# Nanobody designs against ribosomal protein uL22

Target, large ribosomal subunit protein uL22 from Verrucomicrobiota: MQTFAIMKNVPMSPQKMREVVRQIQGLPALQAQAVLKVVSRKSARFVAKTLDSAIANAEHNNKVKPETLLVKEAVAGAAASLRRFTPKARGSAGPIIKRRCHIKITVSDEMN

Starting nanobody, numbered sequentially along its chain: QVQLQESGGGLVQAGGSLRLSCAASGTTIRDYDSGWYRQAPGKERELVASITRGGRTNYADSVKGRFTISRDNAKNTVYLQMNSLKPEDTAVYYCAVFKENPDEPGIYIGYWGQGTQVTVSS

Structure prediction before any mutation:
Amino acid sequence: MQTFAIMKNVPMSPQKMREVVRQIQGLPALQAQAVLKVVSRKSARFVAKTLDSAIANAEHNNKVKPETLLVKEAVAGAAASLRRFTPKARGSAGPIIKRRCHIKITVSDEMN
Amino acid sequence: QVQLQESGGGLVQAGGSLRLSCAASGTTIRDYDSGWYRQAPGKERELVASITRGGRTNYADSVKGRFTISRDNAKNTVYLQMNSLKPEDTAVYYCAVFKENPDEPGIYIGYWGQGTQVTVSS
Repeated sequence: MQTFAIMKNVPMSPQKMREVVRQIQGLPALQAQAVLKVVSRKSARFVAKTLDSAIANAEHNNKVKPETLLVKEAVAGAAASLRRFTPKARGSAGPIIKRRCHIKITVSDEMN
Repeated sequence: QVQLQESGGGLVQAGGSLRLSCAASGTTIRDYDSGWYRQAPGKERELVASITRGGRTNYADSVKGRFTISRDNAKNTVYLQMNSLKPEDTAVYYCAVFKENPDEPGIYIGYWGQGTQVTVSS
């Protein structure tokens, strides 16, 4: 059984988020929680919340013990590029683009 | 216990059609958004098509005009009609259902199916 959680429209670049999610790829889920607590980046808070939701989903809906879960997939991808054009700057400055991302974390007990 | 079972995959010639089905048990898909994803060897799983619980659809650019996602709430089943298939569509196709967690806005929780192989020969 594989369950997942997605956090949409996180106000961080996908590149910065990928640096954090790579640190938990393949770890036991409880160990991944501990790793995220010691990472001082803001992105770790978003990843931790997403991981907690995936674990809770597995535990509540499929009665899986958290200690048996592995982080099978931890990915961040572009949600949509948001372009912002300021009317005053259209003729004299390039667009300001704020990147947002999705975080997807899949947990599984299949890889004991 | 939520389970998703995909069916309808197989070998098909280029230009042909397949219809994938995803039967859900242990939950009612009426309350979920649904999607089809695919994963080719050595690649990340990518979204192909999605349908919200209200019926709004979205498609990857590579499949627009060729694929149609639908669902039947009475049969608790999500479908993907795939027309004009190309060798590039070859992948394992996964069904997913997901919903926004009411206690955590912006967070979706969901389930994966087992996957069904689609192979398109040239």

Every structure and outcome here is a model's prediction, and none is a laboratory measurement.

Design 1. Y108W/G110S changes two CDR3 residues that lie along a target strand. The binder's Y108 pairs its backbone with target I6 and rests against K8, while G110 pairs with target F4 and hydrogen-bonds through its backbone to N57. Predicted binding is greatly reduced, and the starting nanobody remains the current lead. No reliable pose emerges, so the loss cannot yet be assigned to either swap.

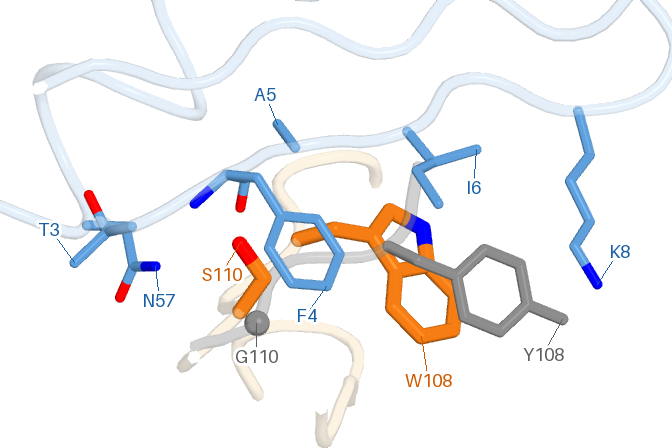
Overlay of Y108W/G110S near target F4, I6, K8 and N57, with old side chains gray, new ones orange and target residues blue. Throughout, dashed lines are the polar contacts of just the one model drawn; only those that persist from model to model count as bonds in the text.

Design 2. Y111L replaces a CDR3 tyrosine that packs against target T3 and N57 and hydrogen-bonds to N57 and N61 on a helix. Predicted binding is essentially unchanged, and the swap is not kept. Leucine touches only T3, which suggests that the tyrosine's hydrogen bonds contribute little overall.

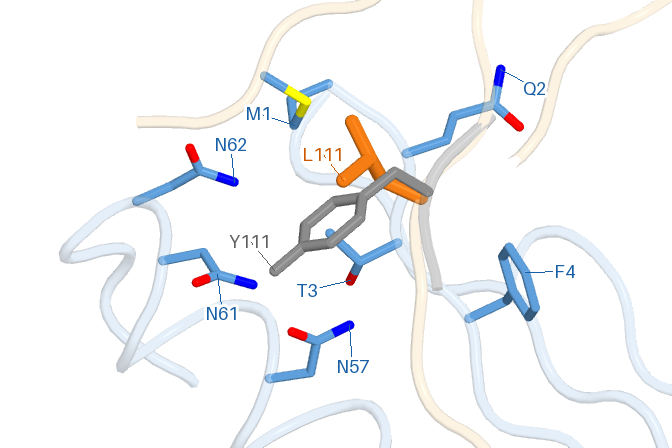
Y111L beside target T3, N57 and N61.

Design 3. Y111F removes only the hydroxyl from that same tyrosine, between target T3, N57 and N61. Predicted affinity rises, and this becomes the current lead. Phenylalanine packs against all of these residues without the hydrogen bonds. It probably covers more surface than leucine while avoiding the cost of stripping water from a hydroxyl.

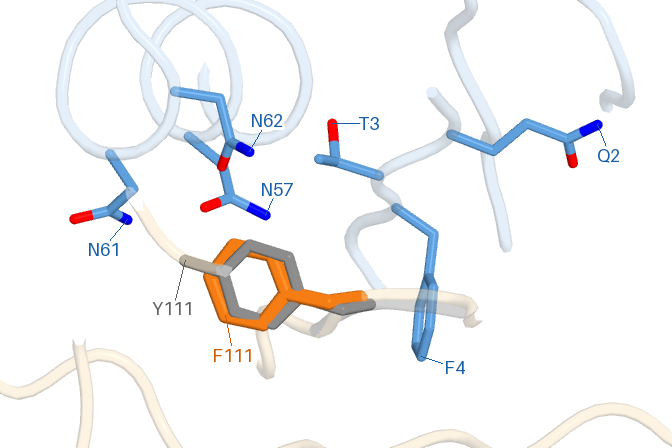
Y111F beside target T3, N57 and N61.

Design 4. F98I/Y108T removes two rings from CDR3: F98 lies against target F4, and Y108 against target K8. Predicted affinity falls sharply, so the current lead stands. I98 still touches F4, T108 keeps the backbone bond to I6 but loses K8, and the binder's N101 gains a hydrogen bond to target S53. Either missing ring could be responsible.

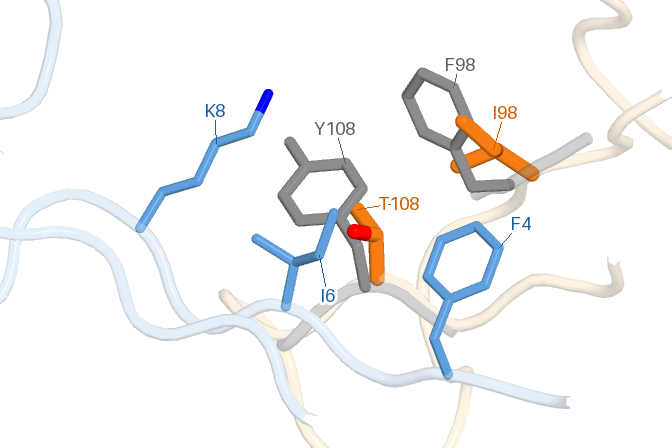
F98I/Y108T with target F4, I6 and K8.

Design 5. Y108T now comes alone, at the residue that pairs with target I6 and leans on K8. Predicted binding is about the same, and the current lead keeps its tyrosine. Threonine again preserves the backbone bond and gives up K8, so that packing appears dispensable. This points to F98I, alone or in combination, as the problem in design 4. Target F4 may need a broader partner than isoleucine.

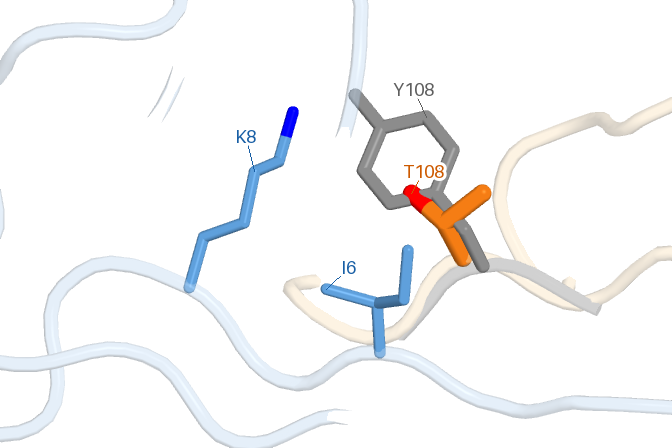
Y108T with target I6 and K8.

Design 6. Y108G/F111Y removes the side chain next to target K8 and returns a hydroxyl to the ring against target T3, N57 and N61. Predicted binding is strongly reduced, and both swaps are dropped. G108 still pairs with I6 and Y111 recovers its hydrogen bonds, but the pose shifts. The binder's G110 loses target N57, while its Y37, S50 and F98 pick up target T86, P87 and I6, respectively. A flexible glycine may loosen the strand, adding to the cost of undoing design 3.

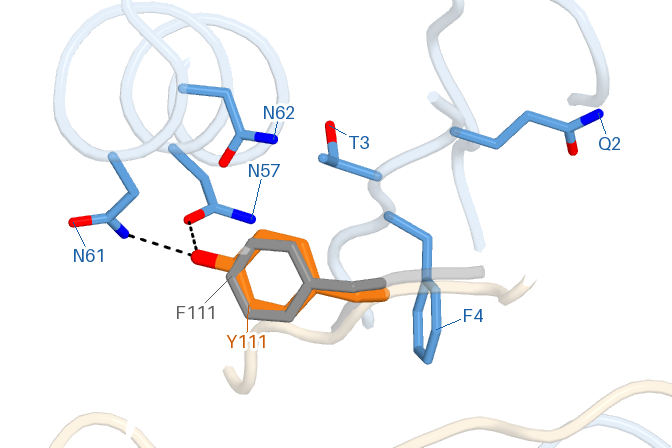
F111Y near target T3, N57 and N61.

Design 7. G110K puts a long, positive side chain on the glycine whose backbone bonds to target F4 and N57. Predicted affinity drops steeply, leaving the current lead in place. The model cannot settle on a pose. A likely reason is that glycine lets CDR3 approach both the target's strand and its helix, with no room left for a side chain.

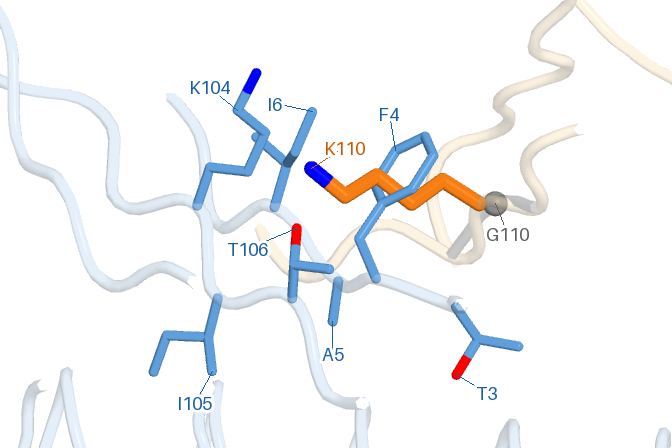
Overlay of G110K near target F4, I6 and K104.

Design 8. G110I tries a branched, hydrophobic side chain at the same spot, between target F4 and N57. Predicted binding is far weaker, and glycine stays. The nanobody adopts a different pose, with I110 pairing its backbone with target K8 and packing against V10. Isoleucine usually suits strands, so its displacement suggests a lack of space.

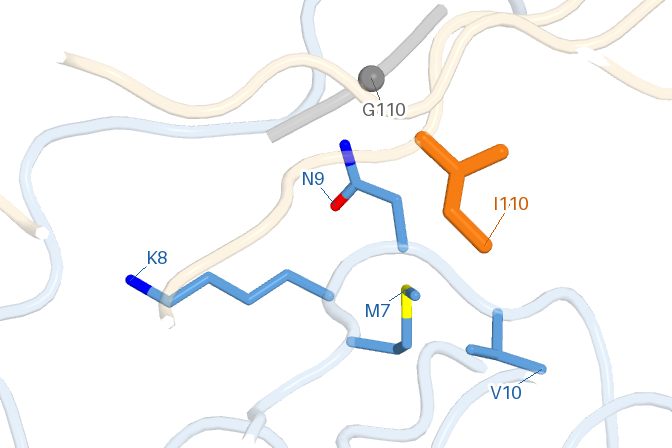
Overlay of G110I near target K8 and V10.

Design 9. N58D/K99R alters a CDR2 residue and a CDR3 residue, neither in steady contact with the target. Predicted binding is improved, and both swaps enter the current lead. D58 forms a salt bridge with target R83, while R99 finds no lasting partner. The charge pairing is a plausible explanation, though neither swap is tested alone.

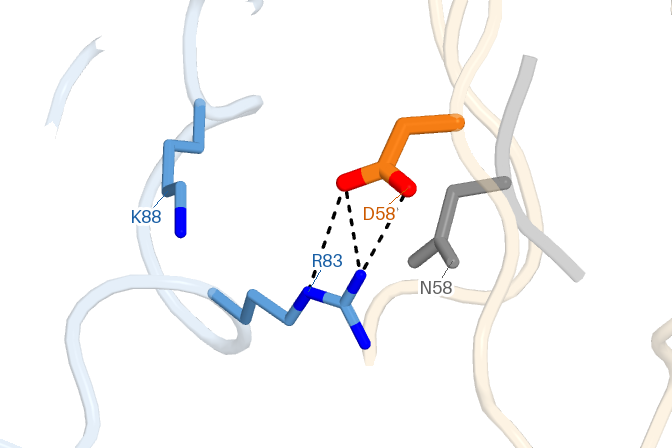
N58D with target R83 and K88.

Design 10. Y108H/F111Y puts a smaller, polar ring beside target K8 and restores tyrosine where phenylalanine meets target T3, N57 and N61. Predicted affinity falls a long way, and the current lead is retained. H108 keeps both I6 and K8, Y111 hydrogen-bonds to N57 but no longer touches N61, and the binder's I107 gains target S53. Losing phenylalanine probably contributes, but these modest contact changes do not explain so large a fall.

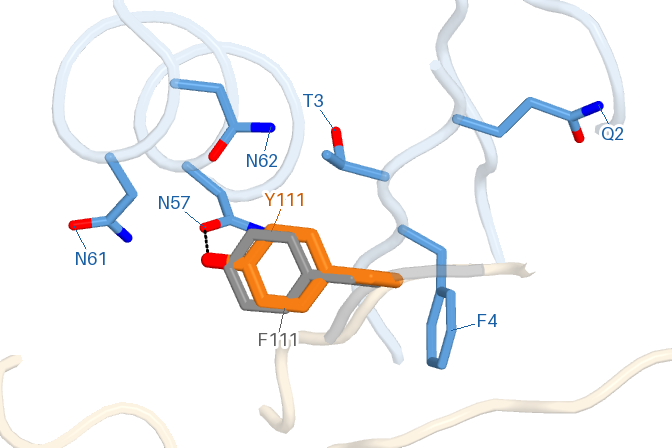
F111Y among target T3, N57 and N61.

Design 11. Y59S/F98W shrinks a CDR2 residue whose backbone bonds to target R83 and enlarges the CDR3 ring that, in the current lead, touches target F4 and P87. Predicted affinity rises, making this the current lead. S59 has no steady contact, and W98 packs against F4 alone. The broader ring may cover F4 better, although the contacts themselves show no gain.

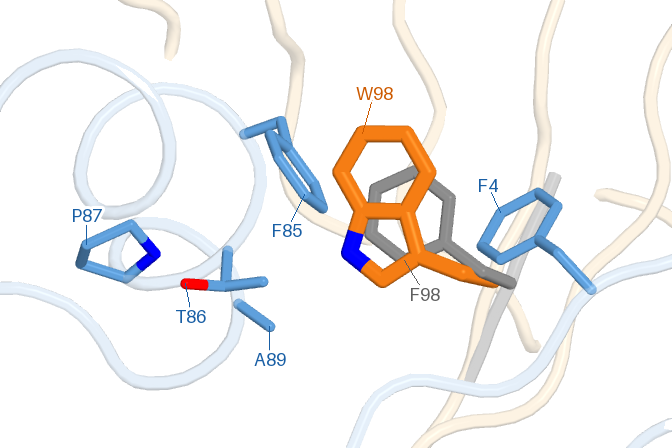
F98W with target F4, F85 and P87.

Design 12. G110H introduces a ring where the binder's backbone meets target F4 and N57. Predicted binding is greatly reduced, and the swap is discarded. No dependable pose is found, consistent with histidine crowding a tight junction.

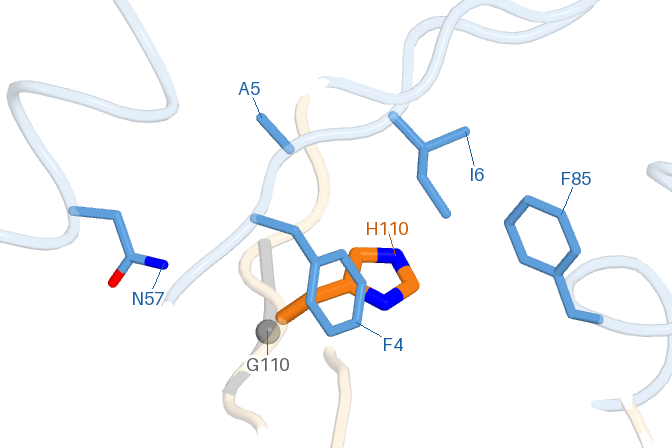
Overlay of G110H near target F4, I6 and N57.

Design 13. G110D offers a short, negative side chain at the glycine bonded to target F4 and N57. Predicted affinity falls heavily, so the current lead holds. The pose is again uncertain. With both charges and a hydrophobic residue faring badly, size or backbone geometry seems more important here than polarity.

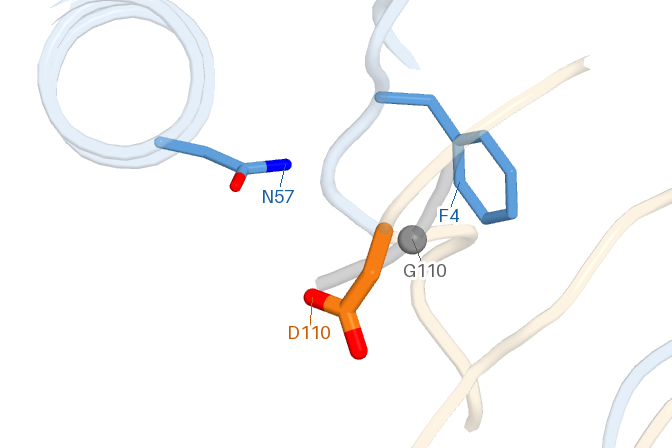
Overlay of G110D near target F4 and N57.

Design 14. S59Y/R99K restores two of the binder's starting residues, at positions with no steady target contact. Predicted binding is practically unchanged, and the current lead keeps S59 and R99. Neither restored residue engages the target. Unless their effects cancel, this suggests that N58D and F98W account for the gains in designs 9 and 11.

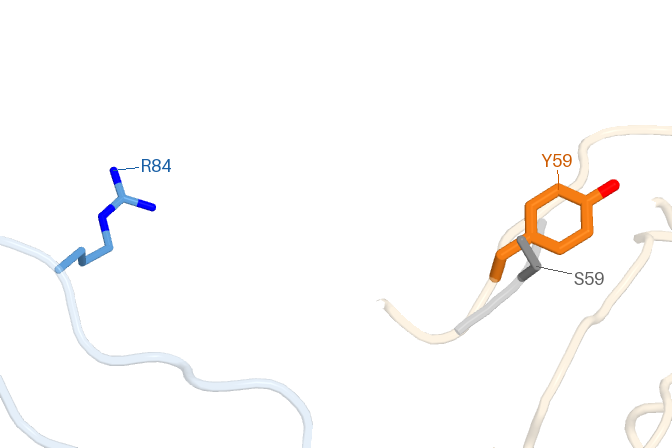
S59Y near target R84.

Design 15. G110S, alone this time, adds a small polar side chain next to the backbone bonds with target F4 and N57. Predicted binding is much reduced, and the current lead is unaltered. Even serine yields no trustworthy pose, supporting a need for glycine's size or flexibility. This swap could be enough to explain design 1, leaving the effect of Y108W unknown.

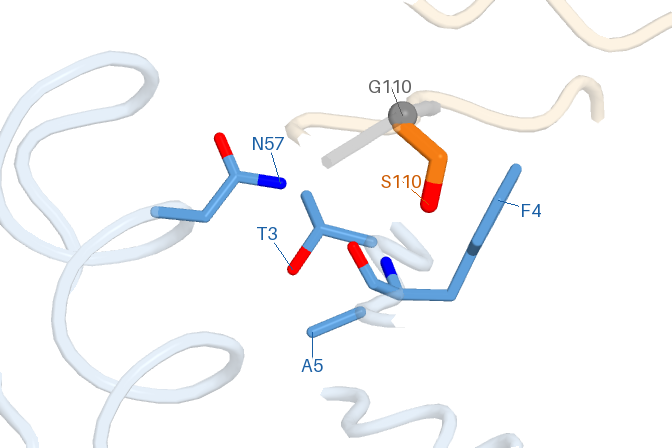
Overlay of G110S near target F4, A5 and N57.

Design 16. D58Y/Y108N replaces the CDR2 aspartate, which has no steady target contact in the current lead, and the tyrosine against target I6 and K8. Predicted affinity falls markedly, and neither swap is carried forward. Y58 finds no partner, and N108 keeps only the backbone bond to I6. At target S53, the binder's E104 loses its hydrogen bond and I107 gains packing. Since threonine loses K8 without penalty, likelier causes are asparagine's weaker preference for strands or the missing negative charge at 58.

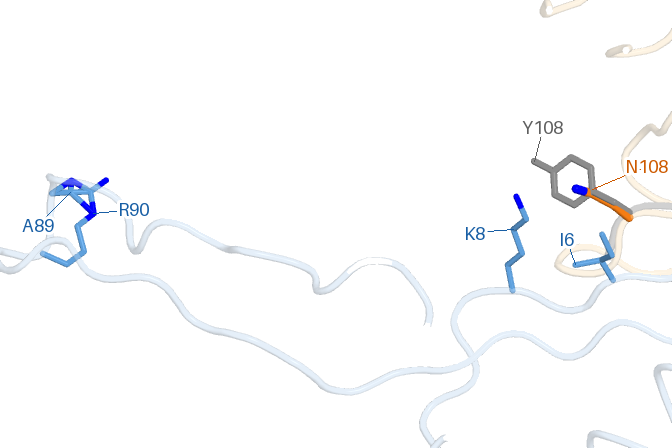
Y108N with target I6, K8 and R90.

Design 17. G110R/F111L changes the glycine bonded to target F4 and N57 along with the ring against target T3, N57 and N61. Predicted binding is severely reduced, and the current lead stands. No convincing pose is obtained. Arginine is the likelier cause, since leucine is tolerated in design 2 and every replacement for G110 fares poorly.

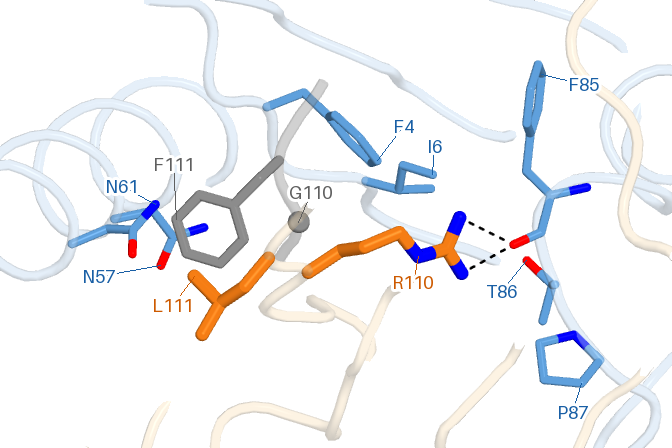
G110R/F111L with target F4, N57 and N61.

The best design overall is design 11, carrying N58D/Y59S/F98W/K99R/Y111F. Its predicted binding is greatly improved over the start, and its interface is modelled with confidence.

Final sequence: QVQLQESGGGLVQAGGSLRLSCAASGTTIRDYDSGWYRQAPGKERELVASITRGGRTDSADSVKGRFTISRDNAKNTVYLQMNSLKPEDTAVYYCAVWRENPDEPGIYIGFWGQGTQVTVSS

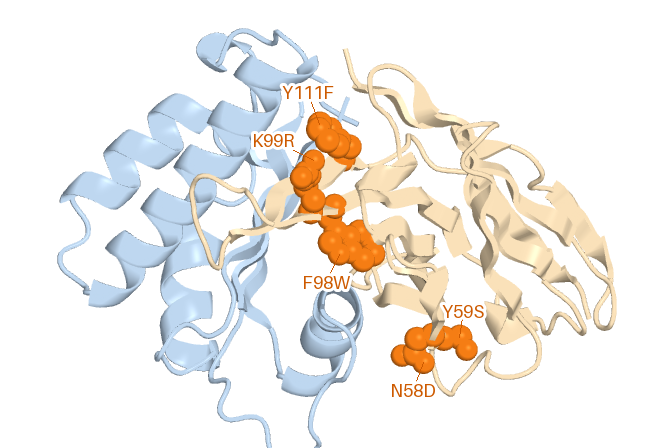
The final complex, with the target pale blue, the binder pale orange and the changed side chains as orange spheres.

The predictions favor a binder that extends the target's sheet. Binder G106, Y108, G110 and W112 pair their backbones with target K8, I6, F4 and Q2, respectively. Position 110 needs glycine, as every side chain tried there loses or changes the pose. Position 108 accepts tyrosine or threonine, both comfortable in strands. Tryptophan, glycine, histidine and asparagine appear there only in double swaps with poor predicted binding, so they warrant caution without being individually ruled out.

Beside this strand, the predictions favor aromatic packing: phenylalanine at binder position 111 against target T3, N57 and N61, and a large ring, probably best tryptophan, at 98 against target F4. Aspartate at binder position 58 may help, although its salt bridge does not persist, while 59 and 99 seem permissive. The binder's E104, I107, I109 and W112 are never varied, so their contacts with the target's helix and strands are sensible to preserve but untested. The main things to avoid are any side chain at 110, isoleucine at 98, and trading the packing of F111 for extra hydrogen bonds.